Engineer: The surface our binder covers is a set of strands with neighboring helices and loops, on a bacterial DUF6883 domain-containing protein.

The target sequence is: MKLPYGNLVDRQQIIDKLTTYSLNFEHKEGKHKARLFRDQLGIVLENQEILLTALLQAAINKELMYQTTSEYGNKYVIDFNLTTEVGTSIIRSCWIIRIGEVYPRLITVYPID

The starting 63-residue minibinder is: MSLSQMSREEKREMLEELLRYYREHARRLRAANGDEAEDIYLPMVDILTFAFSIMESMAKDEQ

Structure prediction before any mutation:
Amino acid sequence: MKLPYGNLVDRQQIIDKLTTYSLNFEHKEGKHKARLFRDQLGIVLENQEILLTALLQAAINKELMYQTTSEYGNKYVIDFNLTTEVGTSIIRSCWIIRIGEVYPRLITVYPID
Amino acid sequence: MSLSQMSREEKREMLEELLRYYREHARRLRAANGDEAEDIYLPMVDILTFAFSIMESMAKDEQ
Repeated sequence: MKLPYGNLVDRQQIIDKLTTYSLNFEHKEGKHKARLFRDQLGIVLENQEILLTALLQAAINKELMYQTTSEYGNKYVIDFNLTTEVGTSIIRSCWIIRIGEVYPRLITVYPID
Repeated sequence: MSLSQMSREEKREMLEELLRYYREHARRLRAANGDEAEDIYLPMVDILTFAFSIMESMAKDEQ
């Protein structure tokens, strides 16, 4: 099973999430993910395109790890490999399709190994 | 440093920090109306997803 409506992911929504949160060293909750991306893959805001492109491809092409239902929508997890000049990691990404919407939004993304 | 390379103590400290943020969001969610609730809920999903990954890493350390 693949992410429903994965071809309809909004590129700007992902950019906003990476910029304000997942690659933001000043965010109290997101800083831990920003450090993991920098340390494992050399990914920071300045080269975020590497991660953005990988997320867009994963949303279309990768099989789900699992999905769950919630009162605010359906949640989906996709893991994928990402290689940069610094290294290779398994990336976990979590997505939601909100009640009443027909496209996924990125909730979070981080390297797991 | 990767998740797997972090010490068990570092992982536990990170989990406790995440749990404090989760409790703060949960308090706000109980007070929120329907329009605000989703914006509070999504950070809570993030925290739980990341916490699960940290706990999986800790479980592997014990093997």

Analyst: All structures and binding outcomes here are computed, not measured. The binder's helix 2 lies across the target's strands, while helix 1 meets the region from target K28 to H32.

Engineer: Does the S53T variant retain less affinity than the starting design?

Analyst: Yes, it is predicted to retain less. On helix 2, S53 hydrogen-bonds to target R92 and Y110. Threonine keeps the Y110 bond and reaches target I112, but the R92 bond goes, as does binder E56's salt bridge to R92. The extra methyl may disturb this polar cluster.

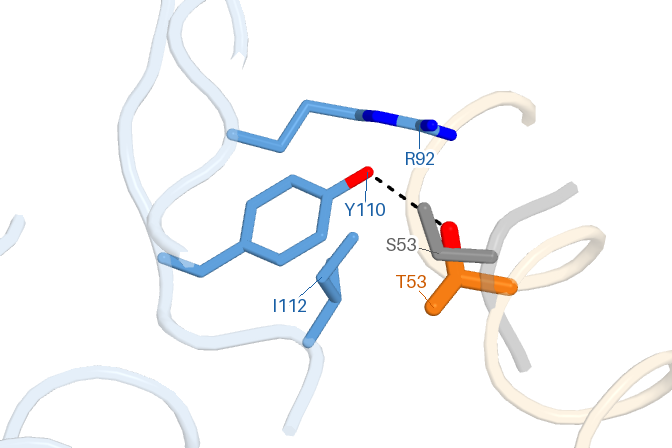
S53T beside target R92, Y110 and I112, with the old side chain gray, the new one orange and target residues blue. These views use one predicted model apiece and draw its polar contacts as dashes; the discussion ignores those that don't recur across predictions.

Engineer: Should I prioritize D39W with I47K and F50V?

Analyst: No, predicted binding falls sharply. In the original helix 2, D39 pairs with target R98, I47 grazes target E29, and F50 nestles among target H32, K33, L36 and Y110. The variant has no reliable placement. Losing a salt bridge and a large ring could explain that, but no replacement can be singled out.

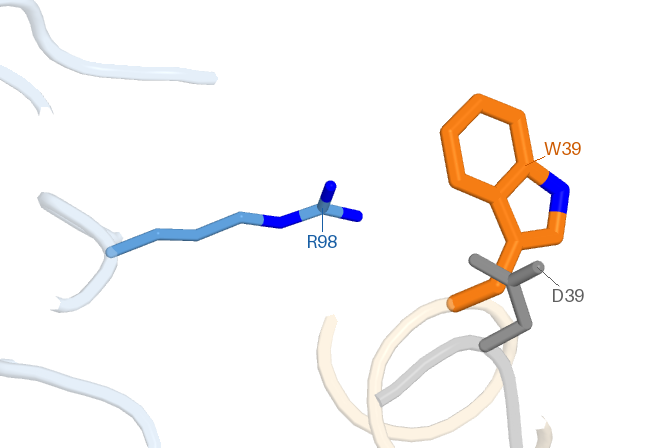
D39W near target R98, with the variant overlaid on the earlier pose.

Engineer: Is binding preserved, improved or reduced following E38R?

Analyst: Improved, in the prediction, so this becomes the current lead. Both side chains rest against target Y72 and R98 from helix 2. Arginine also brings a positive charge near R98, which is normally unfavorable, so the contacts don't explain the gain.

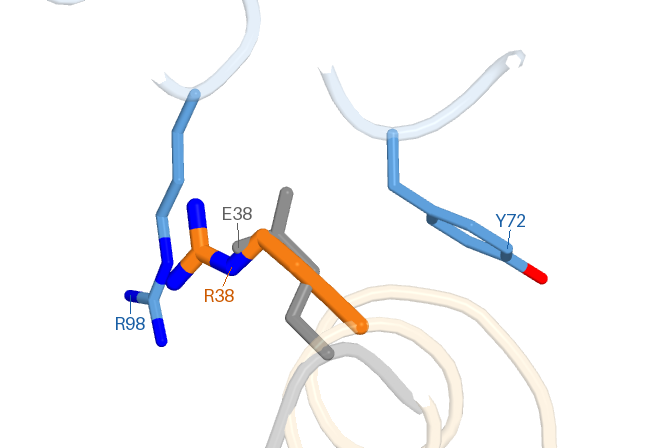
E38R beside target Y72 and R98.

Engineer: True or false: the L29H variant binds less tightly than the current lead.

Analyst: True, it is predicted to bind far less tightly. L29, on helix 1, only brushes target Y72, yet with histidine no convincing complex emerges. Perhaps leucine supports the binder's own fold in a way a polar ring cannot.

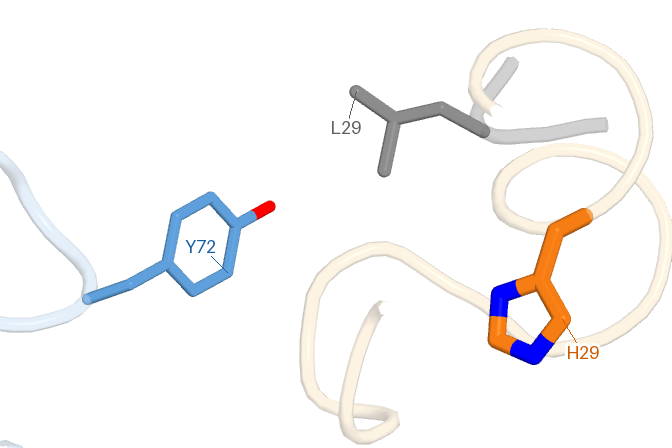
L29H near target Y72, with the variant overlaid on the earlier pose.

Engineer: In which direction does S53T push binding now that the binder carries R38?

Analyst: Downward again, by prediction. Threonine still holds target Y110 and adds contact with I112, while binder positions 53 and 56 both lose their links to target R92.

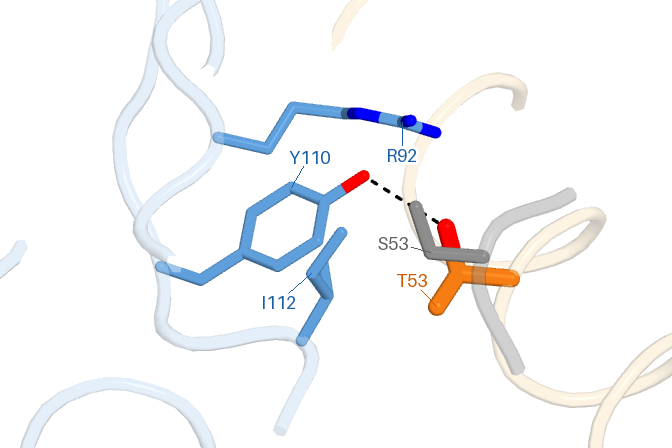
S53T beside target R92, Y110 and I112.

Engineer: What happens to binding with M14L, Y21N and R38E?

Analyst: It is expected to stay put, so the current lead stands. On helix 1, leucine touches target H32 as methionine does, and asparagine keeps tyrosine's contact with target E29 but not K28. Binder E38 gains a salt bridge to target R98, while binder D39 and E17 lose theirs to target R98 and K31. These changes may offset one another.

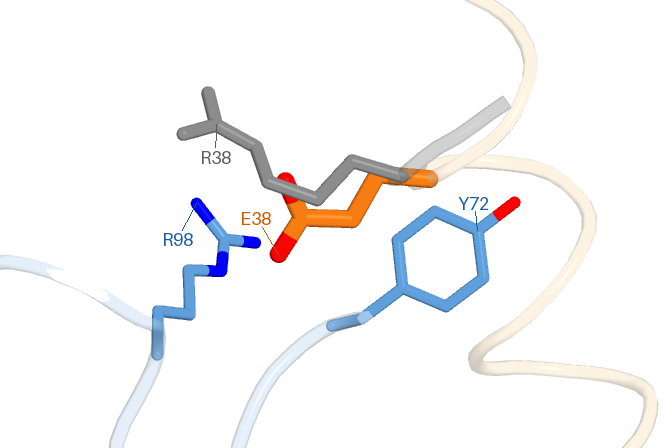
R38E beside target Y72 and R98.

Engineer: Does the variant with Y21D, D46V and F50Y retain less affinity than the current lead?

Analyst: Yes, far less is predicted. In the current lead, binder Y21 lies against target K28 and E29. D46, midway along helix 2, hydrogen-bonds to target Y21 and T108 and pairs with K33. Valine cannot make those side-chain bonds, aspartate at 21 might repel target E29, and a hydroxyl might crowd the site of binder F50. Without a dependable pose, these remain guesses.

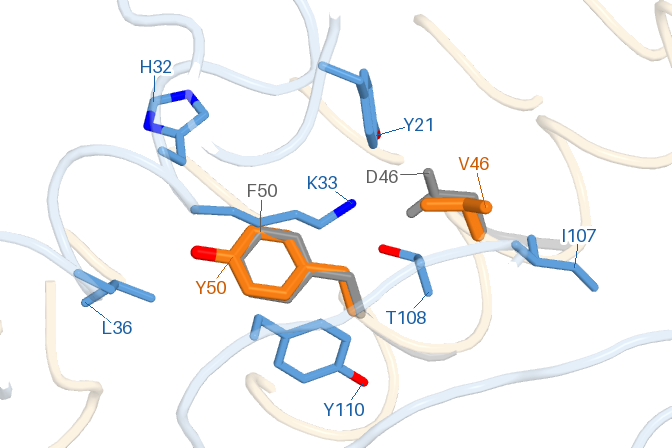
D46V and F50Y overlaid on the earlier pose, near target Y21, H32, K33, L36, T108 and Y110.

Engineer: Should I prioritize M6F with R38E and F52H?

Analyst: No, modelled binding drops steeply. In the binder's opening loop, F6 leans on target R35 and L36, which methionine only skims. Binder Q5 gains contacts, but M1 and L3 lose backbone hydrogen bonds to target D39 and Q40. On helix 2, E38 pairs with target R98, and neither residue at 52 steadily touches the target. The contacts don't account for so large a fall.

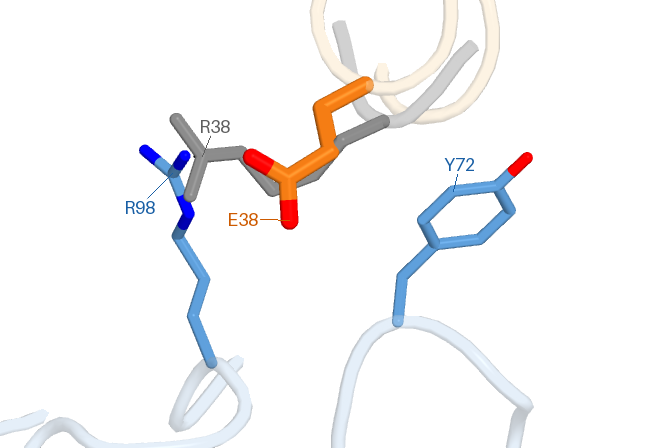
R38E beside target Y72 and R98.

Engineer: Is binding preserved, improved or reduced following A37L, R38E and F50R?

Analyst: Greatly reduced, according to the prediction. On helix 2, A37 lightly touches target Y72, and R38 meets target Y72 and R98. F50R would put a positive charge where a nonpolar ring sits beside target K33. That is a plausible cause, but the replacements come together and the variant's placement is uncertain.

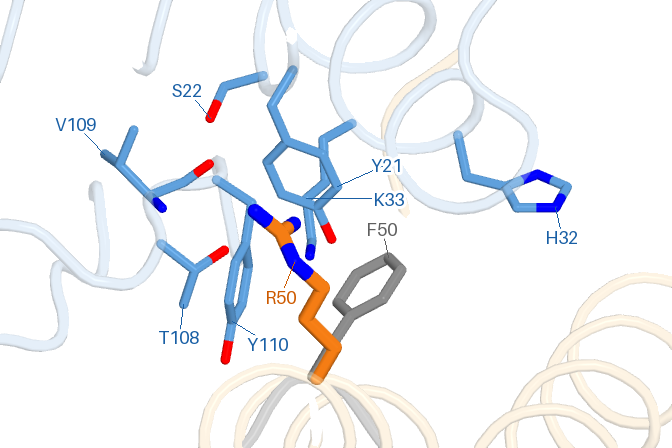
F50R overlaid on the earlier pose, near target Y21, H32, K33 and Y110.

Engineer: True or false: the P43R variant binds less tightly than the current lead.

Analyst: False; it is predicted to bind more tightly and becomes the current lead, keeping R38. Proline hardly reaches target E29, whereas arginine forms a salt bridge with it and lies against target Y21. That apparently outweighs the nearby positive charge of target K17 and a lost hydrogen bond from binder Y41 to target S70. Removing proline may also steady helix 2.

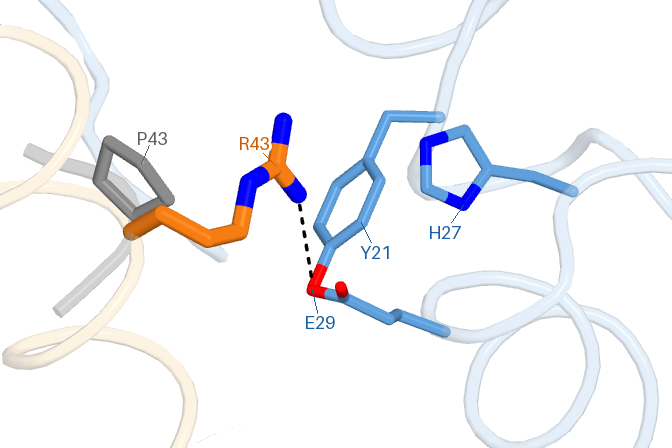
P43R beside target Y21, H27 and E29.

Engineer: In which direction does D46A push binding?

Analyst: Far downward, as modelled. Alanine lacks the carboxylate that bonds to target Y21, T108 and K33. The binder adopts a different pose, with A46 just grazing target N7 and L8, which suggests that aspartate anchors this design.

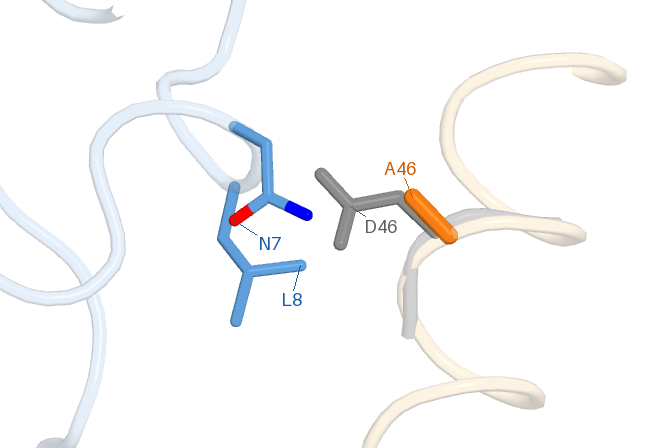
D46A near target N7 and L8, with the old binder overlaid on the new pose.

Engineer: What happens to binding in the L3N variant?

Analyst: It is expected to go down. In the opening loop, L3 hydrogen-bonds to target Q40 through the backbone. Asparagine also bonds to Q40, but binder M1, S2 and V45 lose contact with target D39, Q40 and K75, respectively. Despite gains elsewhere, the loop may sit less well.

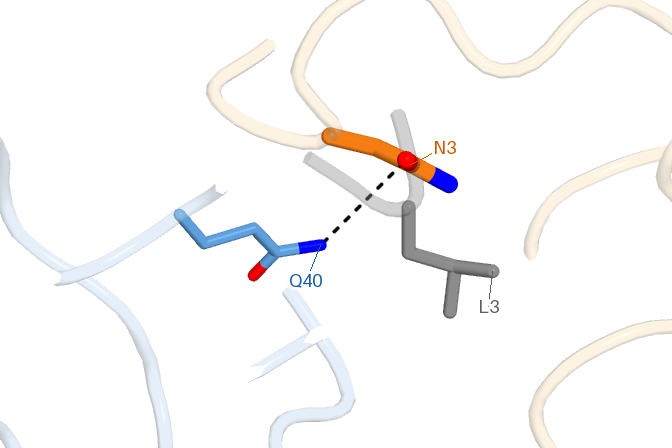
L3N near target Q40, with the old binder overlaid on the new pose.

Engineer: Does the variant with L42E, D46A and T49S retain less affinity than the current lead?

Analyst: No, it is predicted to hold more, and all three helix 2 replacements carry forward. E42 keeps leucine's contact with target I96, gives up I107 and adds a salt bridge to R98. A46 stays against target Y21 and T108, with a backbone hydrogen bond to K33. S49 keeps the backbone bond to target Y110 and trades threonine's packing for another hydrogen bond. Since D46A alone fares badly, its companions probably compensate, though their shares are unknown.

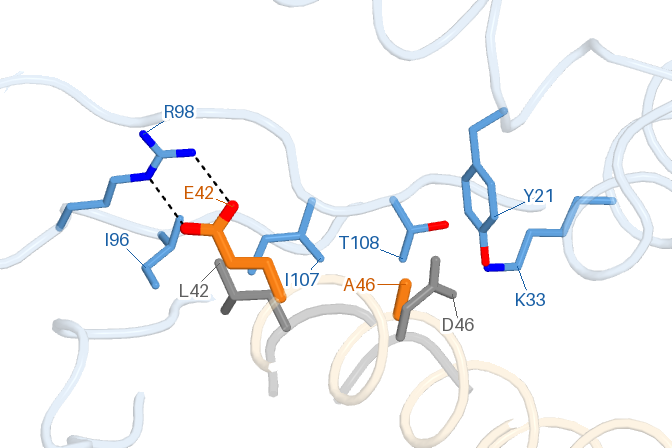
D46A and L42E among target Y21, K33, I96, R98, I107 and T108.

Engineer: Should I prioritize R38E on this current lead?

Analyst: There is no particular reason to; predicted binding is about unchanged, and R38 stays. Glutamate turns the like-charge encounter with target R98 into a salt bridge, while nearby packing shifts. With binder D39 and E42 already pairing with R98, another acid may add little.

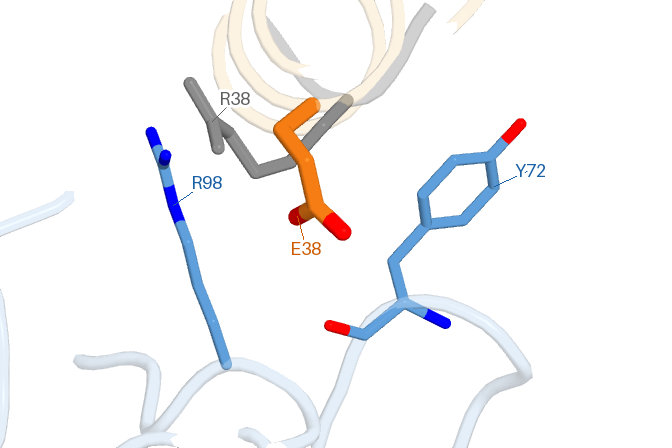
R38E beside target Y72 and R98.

Engineer: Is binding preserved, improved or reduced following M14L, Y41F and S53T?

Analyst: Preserved, as computed, so the current lead remains. L14 still touches target H32. On helix 2, F41 loses tyrosine's hydrogen bonds to target S70 and K75 but stays against both and Y72, suggesting the ring matters more than the hydroxyl. T53 keeps target Y110 and adds I112, while binder E17 and E56 lose their salt bridges. Here S53 has no bond to target R92 to lose, which may make threonine easier to accept.

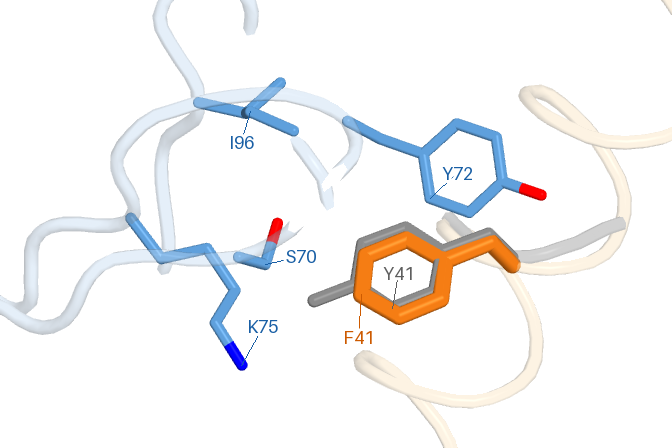
Y41F beside target S70, Y72, K75 and I96.

Engineer: True or false: the variant with S2Y, R43N and S53K binds less tightly than the current lead.

Analyst: True, and by a wide predicted margin. In the current lead, loop residue S2 touches target Q40, R43 bonds to target H27 and E29, and S53 bonds to target Y110. Asparagine cannot keep the E29 salt bridge, and lysine might repel target R92. No trustworthy pose emerges, so the cause stays open.

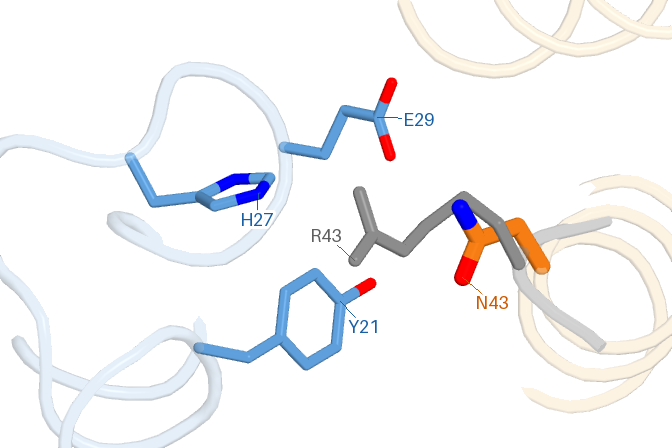
R43N overlaid on the earlier pose, near target Y21, H27 and E29.

Engineer: Where does that leave the design?

Analyst: The best overall carries E38R, L42E, P43R, D46A and T49S. Its interface is confidently modelled, and its predicted binding is far better than the starting design's.

Its sequence is: MSLSQMSREEKREMLEELLRYYREHARRLRAANGDEARDIYERMVAILSFAFSIMESMAKDEQ

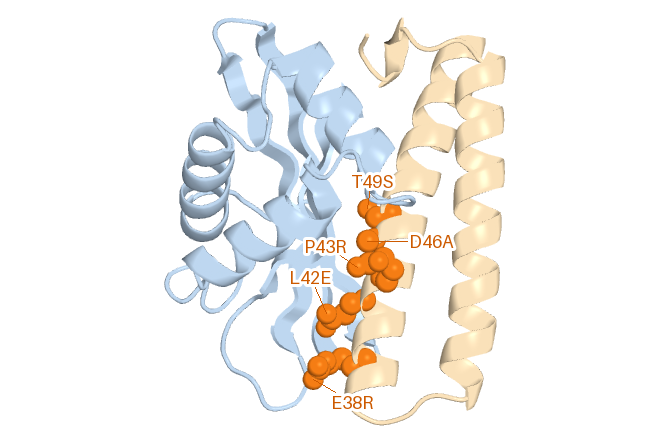
The final complex, with the target pale blue, the binder pale orange and side chains that differ from the start as orange spheres.

Engineer: What does this target want from a binder?

Analyst: The predictions favor a helix 2 that combines aromatic packing with well-placed charges. That means a ring at binder position 41 against target Y72 and K75, acids at 39 and 42 facing target R98, and arginine at 43 reaching target E29. Binder position 46 works as aspartate, or better as alanine accompanied by E42 and S49. Serine at 53 suits target Y110, while the charge at 38 matters little in the final design.

They also favor keeping the binder's F50 among target H32, K33, L36 and Y110: every variant replacing it fares far worse, although none changes it alone. The replacements to avoid, on these predictions, are D46A by itself, L29H and L3N, along with S53T wherever that serine bonds to target R92.